The target was an HK97 gp10 family phage protein from Actinomycetota.

Target sequence: MDARDDRLEMADALARQRQAESRAASALIQAFVSDAVAAGLAPETLTARTYDGRSRVRTSVTGWYLKRDRSVGVGTDGSFYVLSTPGGLRERLRGAHLSPADPPLELGRGARDGESLPLDEALRKRLAGGDSWG

Starting binder sequence: DEEEDEDEDESLSDQMEELRSMLAIYLNALKQFQALMKQFARIIKKAIKSGASPKTIKKLRRNRRRYQKRFKEQMKDMREDIMEEMEEMRENQ

Here is the predicted structure of the unmutated complex.
């Protein structure tokens, strides 16, 4: 078997694994959104941190933060967001547009502080914390 | 005068990108609101079917109305900003 063909098969397997992870994470998020609305957990306008780290700007996303550092969140449509944006003057005045990201099953993987949190645990804690999770 | 025309063309291109960004923000906010309304509809229907108390159902409907009012005001402000940007572009042509 050609070594090039083996590399292509391995890349395909990795892609399928990533897609399966994202699909599983999305299902967890959709269940959370349904539970949060049923519990009366008010969604809020999410903010994103500018790349220079000096400020946060409003986004068009309505939903919930999943980490206390407000680095990630989910929208009421079940989409997942990394809450970061370049942060121009107009974005500070009029808000930033964010595109959804593929959700991972573990939040903060590879973060500088080394702290990671399974998605299902983050969602459970967010739901349990209610309005005081903050 | 030709420098002024080139400055206006560059300004118009910047205004088009700003308008595109404003429209993307508006449409995403609408999508998020529509998703929230669908969630309320499912949850209220389920609560009624399962015999939830009138107080529980009334609280869900009140929360829905509060979000609808807040969303209408937010979208009105965004539309006014978009229309103002479009008018400024026409005046600069």
């Amino acid at each position: 078997m050609d070594a090039r063909d083996d590399r292509l098969e391995m890349a395909d397997a990795l892609a399928r694994q990533r897609q399966a992870e994202s699909r599983a994470a999305s299902a967890l998020i959709q269940a959370f959104v349904s539970d949060a609305v049923a519990a009366g957990l008010a969604p809020e306008t999410l903010t994103a941190r500018t790349y220079d780290g000096r400020s946060r700007v409003r986004t068009s996303v309505t939903g919930w933060y999943l980490k206390r550092d407000r680095s990630v969140g989910v929208g009421t449509d079940g989409s997942f967001y990394v809450l970061s944006t370049p942060g121009g003057l107009r974005e500070r005045l009029r808000g930033a547009h964010l595109s959804p990201a593929d959700p991972p099953l573990e939040l903060g993987r590879g973060a500088r502080d080394g702290e990671s949190l399974p998605l299902d645990e983050a969602l459970r804690k967010r739901l349990a914390g209610g309005d005081s999770w903050g | 005068d030709e420098e002024e025309d080139e400055d206006e063309d560059e300004s118009l291109s910047d205004q088009m990108e700003e308008l595109r960004s404003m429209l993307a923000i508006y449409l995403n906010a609408l999508k998020q609101f529509q998703a929230l309304m669908k969630q309320f509809a499912r949850i209220i229907k389920k609560a009624i079917k399962s015999g939830a108390s009138p107080k529980t159902i009334k609280k869900l409907r009140r929360n829905r109305r509060r979000y609808q009012k807040r969303f209408k005001e937010q979208m009105k402000d965004m539309r006014e900003d978009i229309m103002e940007e479009m008018e400024e572009m026409r005046e600069n042509q």

None of these binders was made or assayed, so every structure and binding effect described here is a prediction.

Trial 1 changed Q to G at binder position 32 and was flagged for a possible loss of predicted affinity. Q32, on the binder's first helix, had hydrogen-bonded to target T76, D77 and Y81. Glycine removed the side-chain amide and is a poor helix former, either of which may have mattered. The variant could not be placed reliably on the target, and the starting design remained the running best.

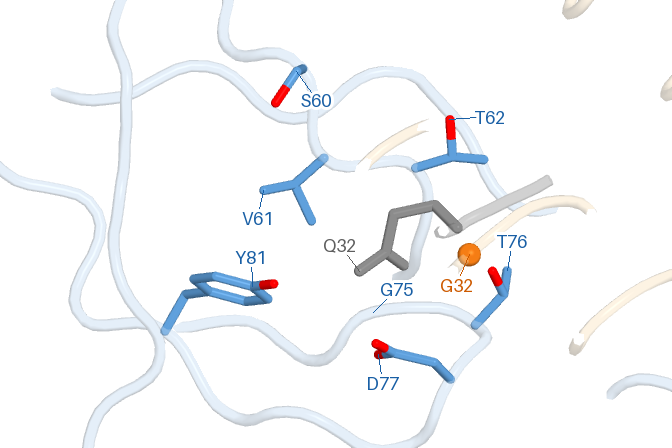
Q to G at position 32 near target T76, D77 and Y81, with the old side chain gray, the new one orange and target residues blue. Each close-up shows one of several predicted models, with close polar atoms joined by dashes; a bond that most other predictions lack is treated as absent in the text.

In trial 2, our calculations indicated that D to S at position 14 with I to T at position 25 disfavored complex formation. Binder D14 had only grazed target R90, whereas I25 had rested against loop residues S60, G95 and H97 of the target. Smaller, more polar threonine may have covered that patch less well, but the binding mode was uncertain and the mutations were not separated.

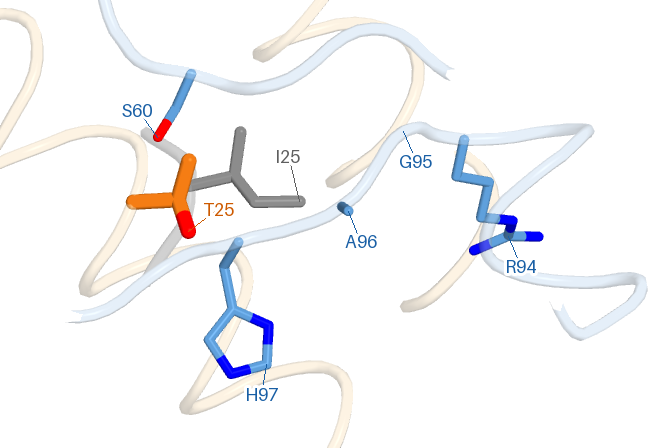
I to T at position 25, with target S60, G95 and H97.

Trial 3 combined S to H at position 21, N to Q at position 28 and Y to E at position 67, and the computed outcome was negative for binding. In the binder, S21 had made no lasting contact, N28 had hydrogen-bonded to target S60, and Y67 on the second helix had lain against target A42 and P43. Putting a charge beside those nonpolar residues was a plausible cost, though no dependable complex emerged to confirm it.

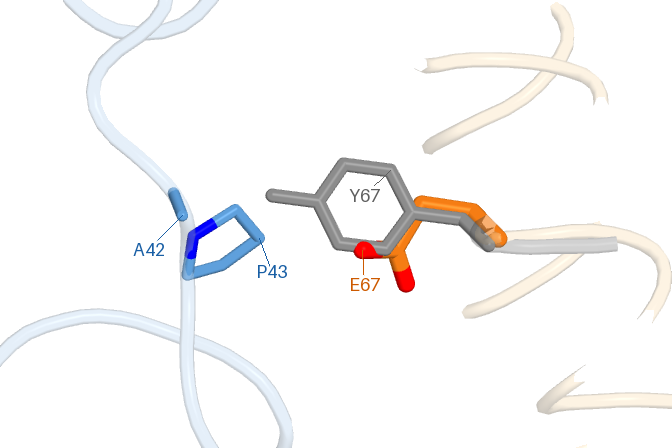
Y to E at position 67, overlaid on the earlier pose beside target A42 and P43.

Trial 4, A to E at position 35, drew a flag for a possible drop in modelled affinity. The binder's alanine had sat against target D77, so glutamate would have brought bulk and a like charge close to that carboxylate. The model settled on no clear arrangement.

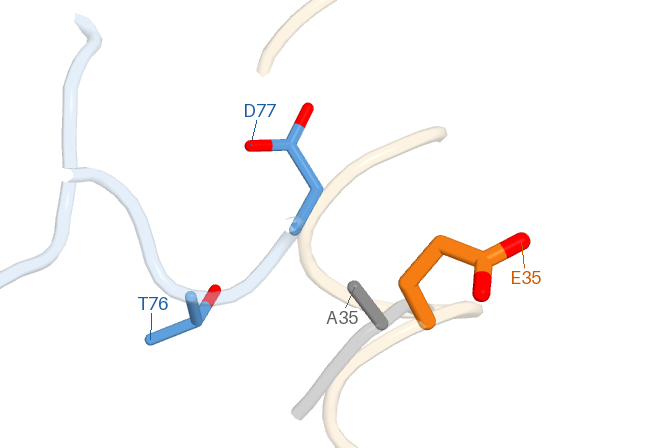
A to E at position 35, overlaid on the earlier pose beside target T76 and D77.

For trial 5, calculations indicated that F to L at position 40 worked against complex formation. Binder F40 had leaned on V37 in a target helix. Leucine kept the hydrophobic character but perhaps lacked the ring's reach, and its placement was unresolved.

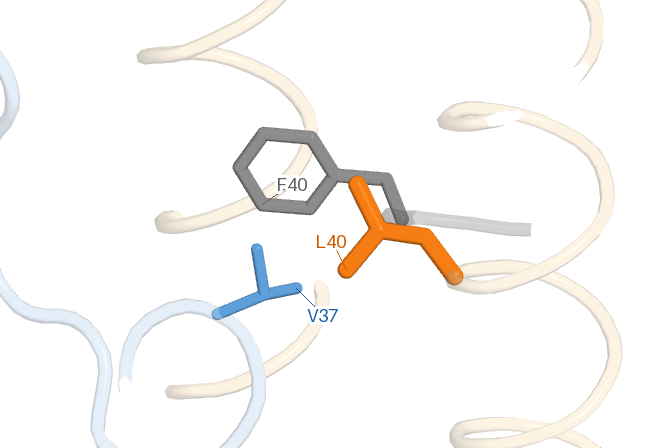
F to L at position 40, with target V37.

Trial 6 made E to R at position 18, I to L at position 25 and Q to R at position 32, with a computed outcome that was negative against the running best. Binder E18 had formed salt bridges with target R90 and R94, which arginine would be expected to repel. The bulky arginine at 32 might also have crowded the target around T76. With no trustworthy pose, neither these mutations nor the milder one at 25 could be judged individually.

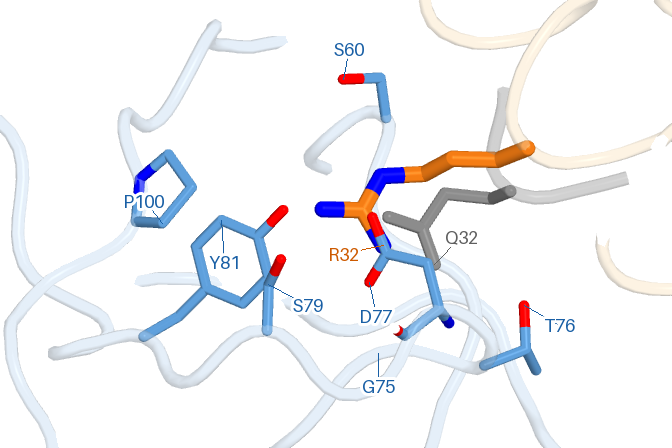
Q to R at position 32, overlaid on the earlier pose near target T76, D77 and Y81.

In trial 7, L to P at position 36 was flagged as a possible loss of predicted affinity. Binder L36 had nestled against target P43 and T76. Proline lacks a backbone amide hydrogen and probably distorted the helix in the middle of its binding face. The variant found no convincing fit.

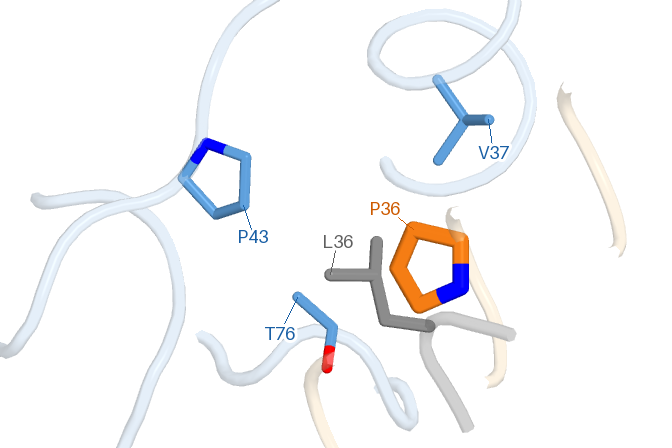
L to P at position 36, with target V37, P43 and T76.

Our calculations for trial 8 indicated that E to L at position 18 together with I to M at position 43 disfavored the complex. Leucine could not keep the salt bridges to target R90 and R94, and methionine put a longer, more flexible chain where binder I43 had met target V37 and A38. Either could have contributed, and the docking was indeterminate.

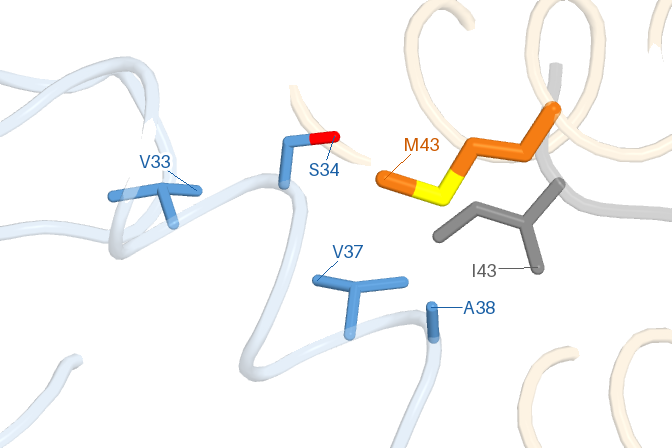
I to M at position 43, with target S34, V37 and A38.

Trial 9 joined D to A at position 14, E to K at position 18 and Q to G at position 32, and computed as negative for binding. No reliable complex resulted. The glycine had already been unfavorable alone, and lysine reversed the charge facing the target's arginines, so little could be learned about peripheral position 14.

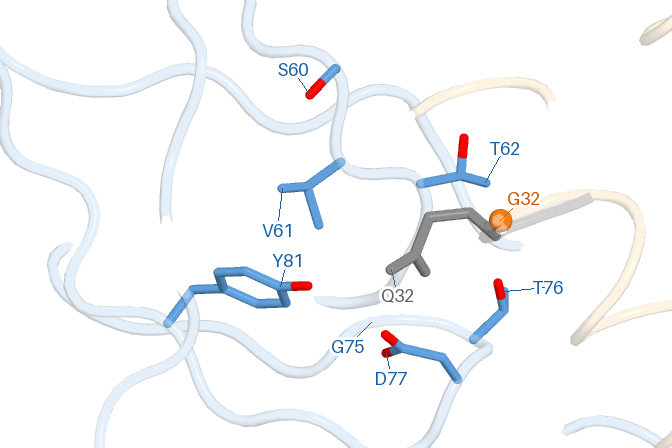
Q to G at position 32, with target T76, D77 and Y81.

Trial 10 changed A to D at position 24 and raised a flag for possibly weaker predicted binding. Binder A24 had only brushed target H97, and the variant's pose was uncertain, so the contacts explained little. Aspartate's low helix propensity was one possibility.

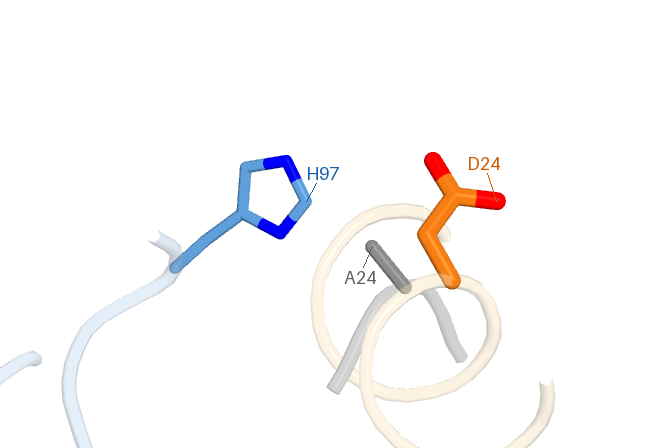
A to D at position 24, with target H97.

In trial 11, calculations indicated that I to K at position 25 disfavored association. Lysine brought a positive charge to the patch formed by target S60, G95 and H97, close to R94. No firm pose was found, but the result was consistent with a preference for a nonpolar side chain there.

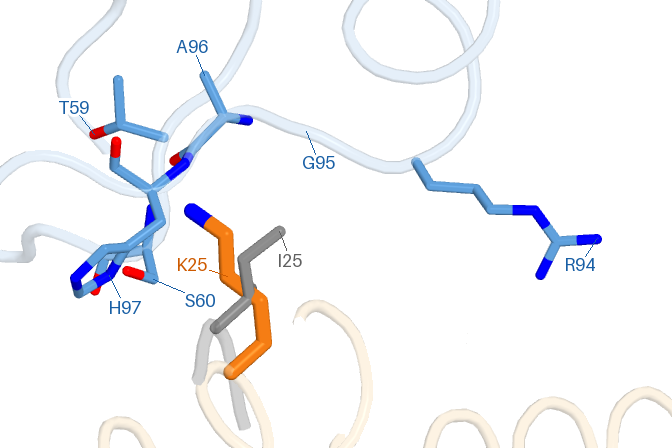
I to K at position 25, overlaid on the earlier pose near target S60, R94, G95 and H97.

For trial 12, A to R at position 35, the computed outcome was negative for binding. Arginine might have paired with target D77, yet no credible complex formed. Since both charges had fared poorly, limited room seemed a better explanation than charge alone.

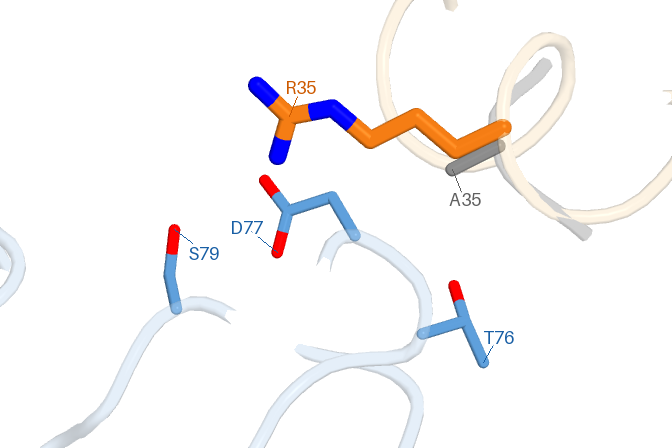
A to R at position 35, overlaid on the earlier pose beside target T76, D77 and S79.

Trial 13 paired A to G at position 35 with F to Y at position 40 and was flagged for a possible loss of modelled affinity. Glycine removed the methyl group that had met target D77, while tyrosine added a hydroxyl near hydrophobic target V37. The binding mode was unclear and neither mutation could be singled out. The starting design was still the running best.

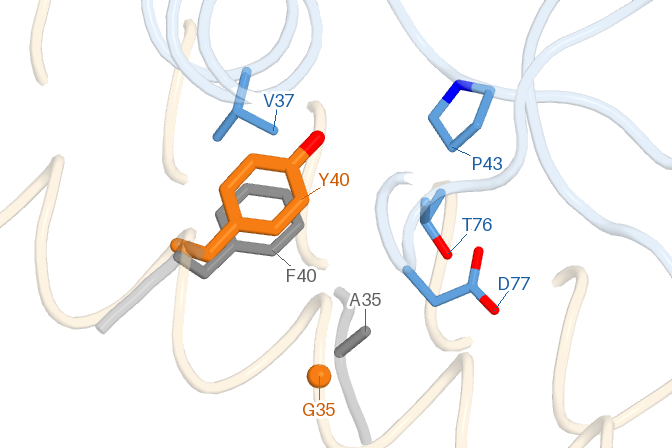
F to Y at position 40 and A to G at position 35, with target V37 and D77.

In trial 14, our calculations indicated that I to V at position 43 strongly favored complex formation. Valine met the same target residues, V37 and A38, while binder Q39 lost its contact with V37. The contacts did not account for so large a gain, although a shorter side chain may have let the helices sit together more comfortably. This variant became the running best.

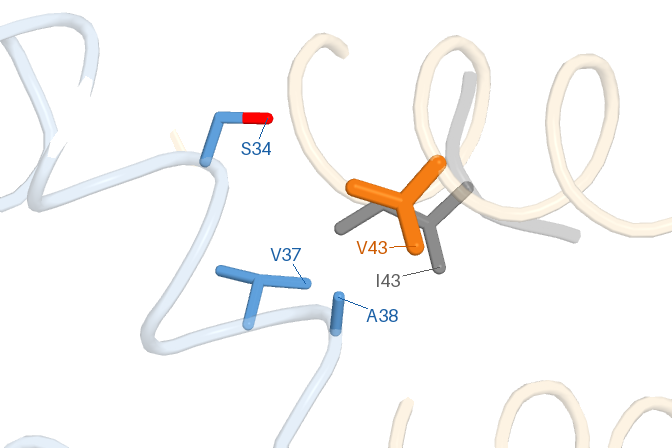
I to V at position 43, with target S34, V37 and A38.

Trial 15 added N to Q at position 28, and the computed outcome was positive for binding. Glutamine gave up a hydrogen bond to the backbone of target S60 but kept one to its side chain, stayed against H97 and reached the backbone of L98. Binder Q32 also gained contact with target V61 and a hydrogen bond to the T62 backbone. The extra methylene apparently helped the amide bridge the two target loops. This mutation, previously seen only within trial 3, was carried forward.

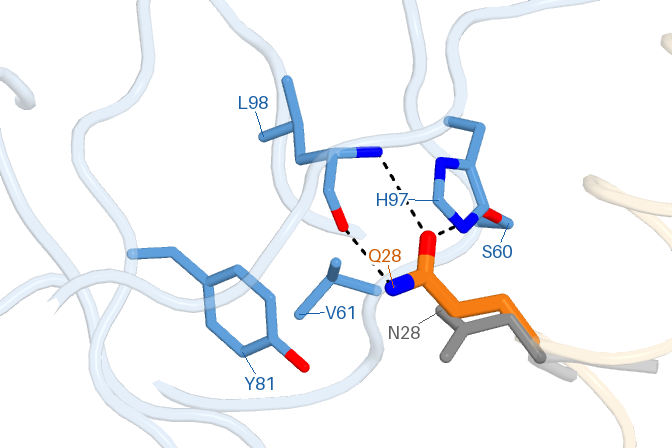
N to Q at position 28, with target S60, H97 and L98.

Trial 16, E to V at position 17 with Q to L at position 32, was flagged for a possible large loss of predicted affinity. Binder E17 had merely skimmed target R90, but Q32 had been hydrogen-bonding to target T62, T76, D77 and Y81. Leucine would have filled that polar site without satisfying it, making it the likelier cause, though it was not tested alone. The variant had no well-defined pose and was dropped.

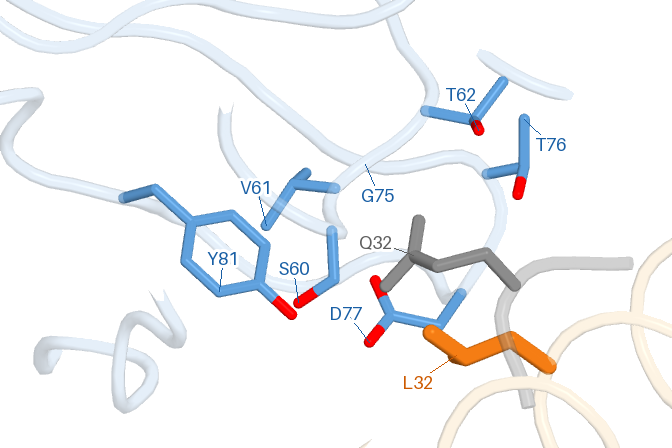
Q to L at position 32, overlaid on the earlier pose among target T62, T76, D77 and Y81.

For trial 17, calculations indicated that S to H at position 21 with Q to T at position 39 favored the complex. Where serine had hardly reached target R90, histidine lay against R90 and R94 and hydrogen-bonded to the G95 backbone. Threonine kept the contact with target V33 and added S34 and V37, suggesting that a compact, branched residue suited that helix. Binder Q28 gained a hydrogen bond to target Y81, while the Q32 side chain lost its bonds to T76 and D77. Both mutations entered the running best, with their separate contributions unknown.

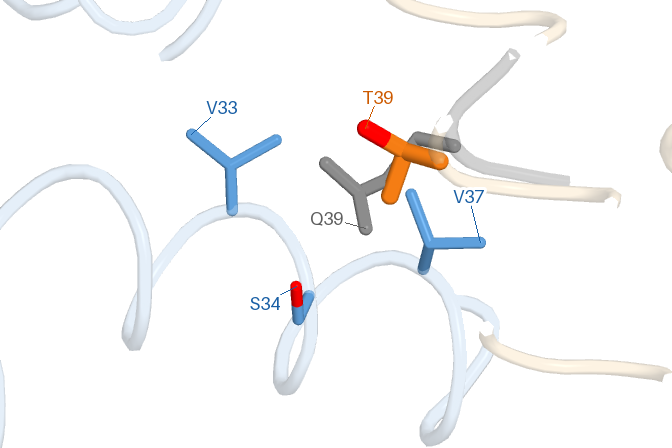
Q to T at position 39, with target V33, S34 and V37.

Trial 18, E to D at position 17, computed as flat for binding. Both acids only grazed target R90. Binder E85 gained a salt bridge to target R94, and binder E18 lost some packing against R90. The running best was unchanged.

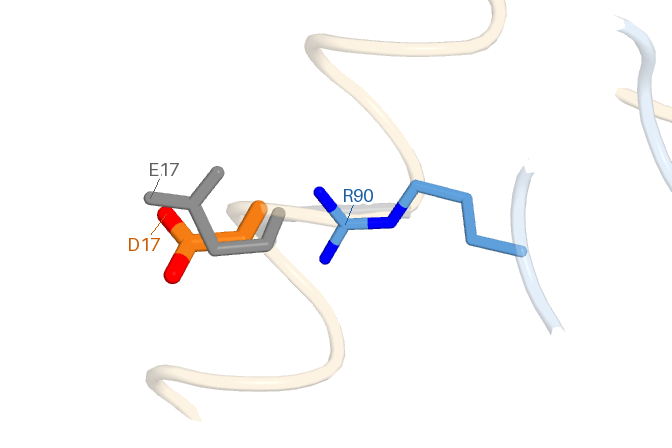
E to D at position 17, with target R90.

Trial 19 combined I to L at position 25, A to V at position 29 and Q to G at position 32, and was flagged for a possible gain in predicted affinity. Leucine kept isoleucine's contacts and added target A96, while valine reached target S60, which alanine had not steadily done. Glycine retained only the backbone hydrogen bond to target T76. Binder Q28 lost its bond to target Y81 but gained contact with V61, and binder K31 and F71 met target D77 and T62, respectively.

Glycine had been unfavorable in the starting design. Here, Q32 had already shed part of its network, and the added packing may have compensated for its removal. No mutation could be credited alone, and all three were kept.

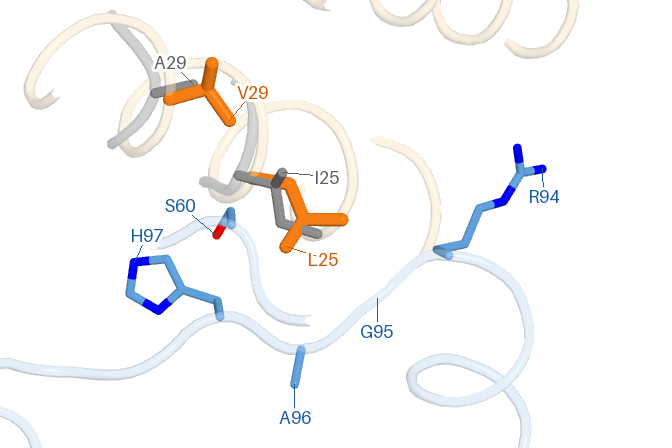
I to L at position 25 and A to V at position 29, with target S60, G95, A96 and H97.

That design was the overall best, with a confidently modelled interface and far better predicted binding than the start. It carried H21, L25, Q28, V29, G32, T39 and V43.

Final binder sequence: DEEEDEDEDESLSDQMEELRHMLALYLQVLKGFQALMKTFARVIKKAIKSGASPKTIKKLRRNRRRYQKRFKEQMKDMREDIMEEMEEMRENQ

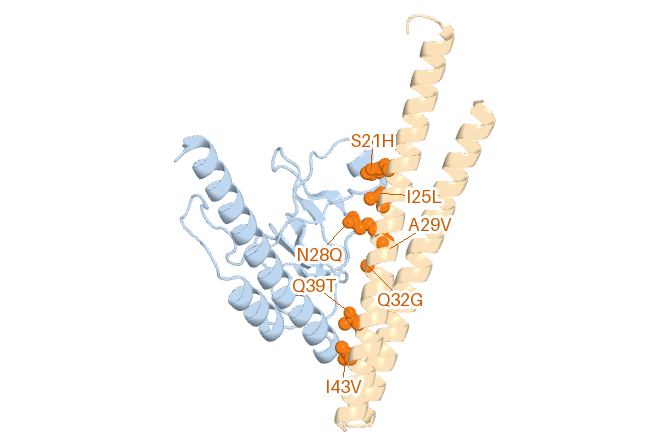
The final complex, with the target pale blue, the binder pale orange and side chains that differ from the start as orange spheres.

The predictions favored one long binder helix spanning three parts of the target. Against target R90 and R94, they favored an acid at binder position 18, with H21 and M22 alongside. Across the target loops bearing S60 and H97, they favored nonpolar residues at 25 and 29 and glutamine at 28. Along the target helix from V33 to A38, they favored compact, branched residues at 39 and 43 and phenylalanine at 40, with valine at 43 giving the largest gain. Binder A35, L36 and Y67 filled in against target D77, T76 and P43, respectively.

Position 32 depended on context: glutamine was preferred at first, glycine was accommodated in the remodelled interface, and leucine and arginine appeared only in unfavorable combinations. The predictions argued against charged residues at 24, 25 and 35, proline at 36 and leucine at 40. Removing the acid at 18 or the ring at 67 also looked risky, though both were tested only alongside other mutations.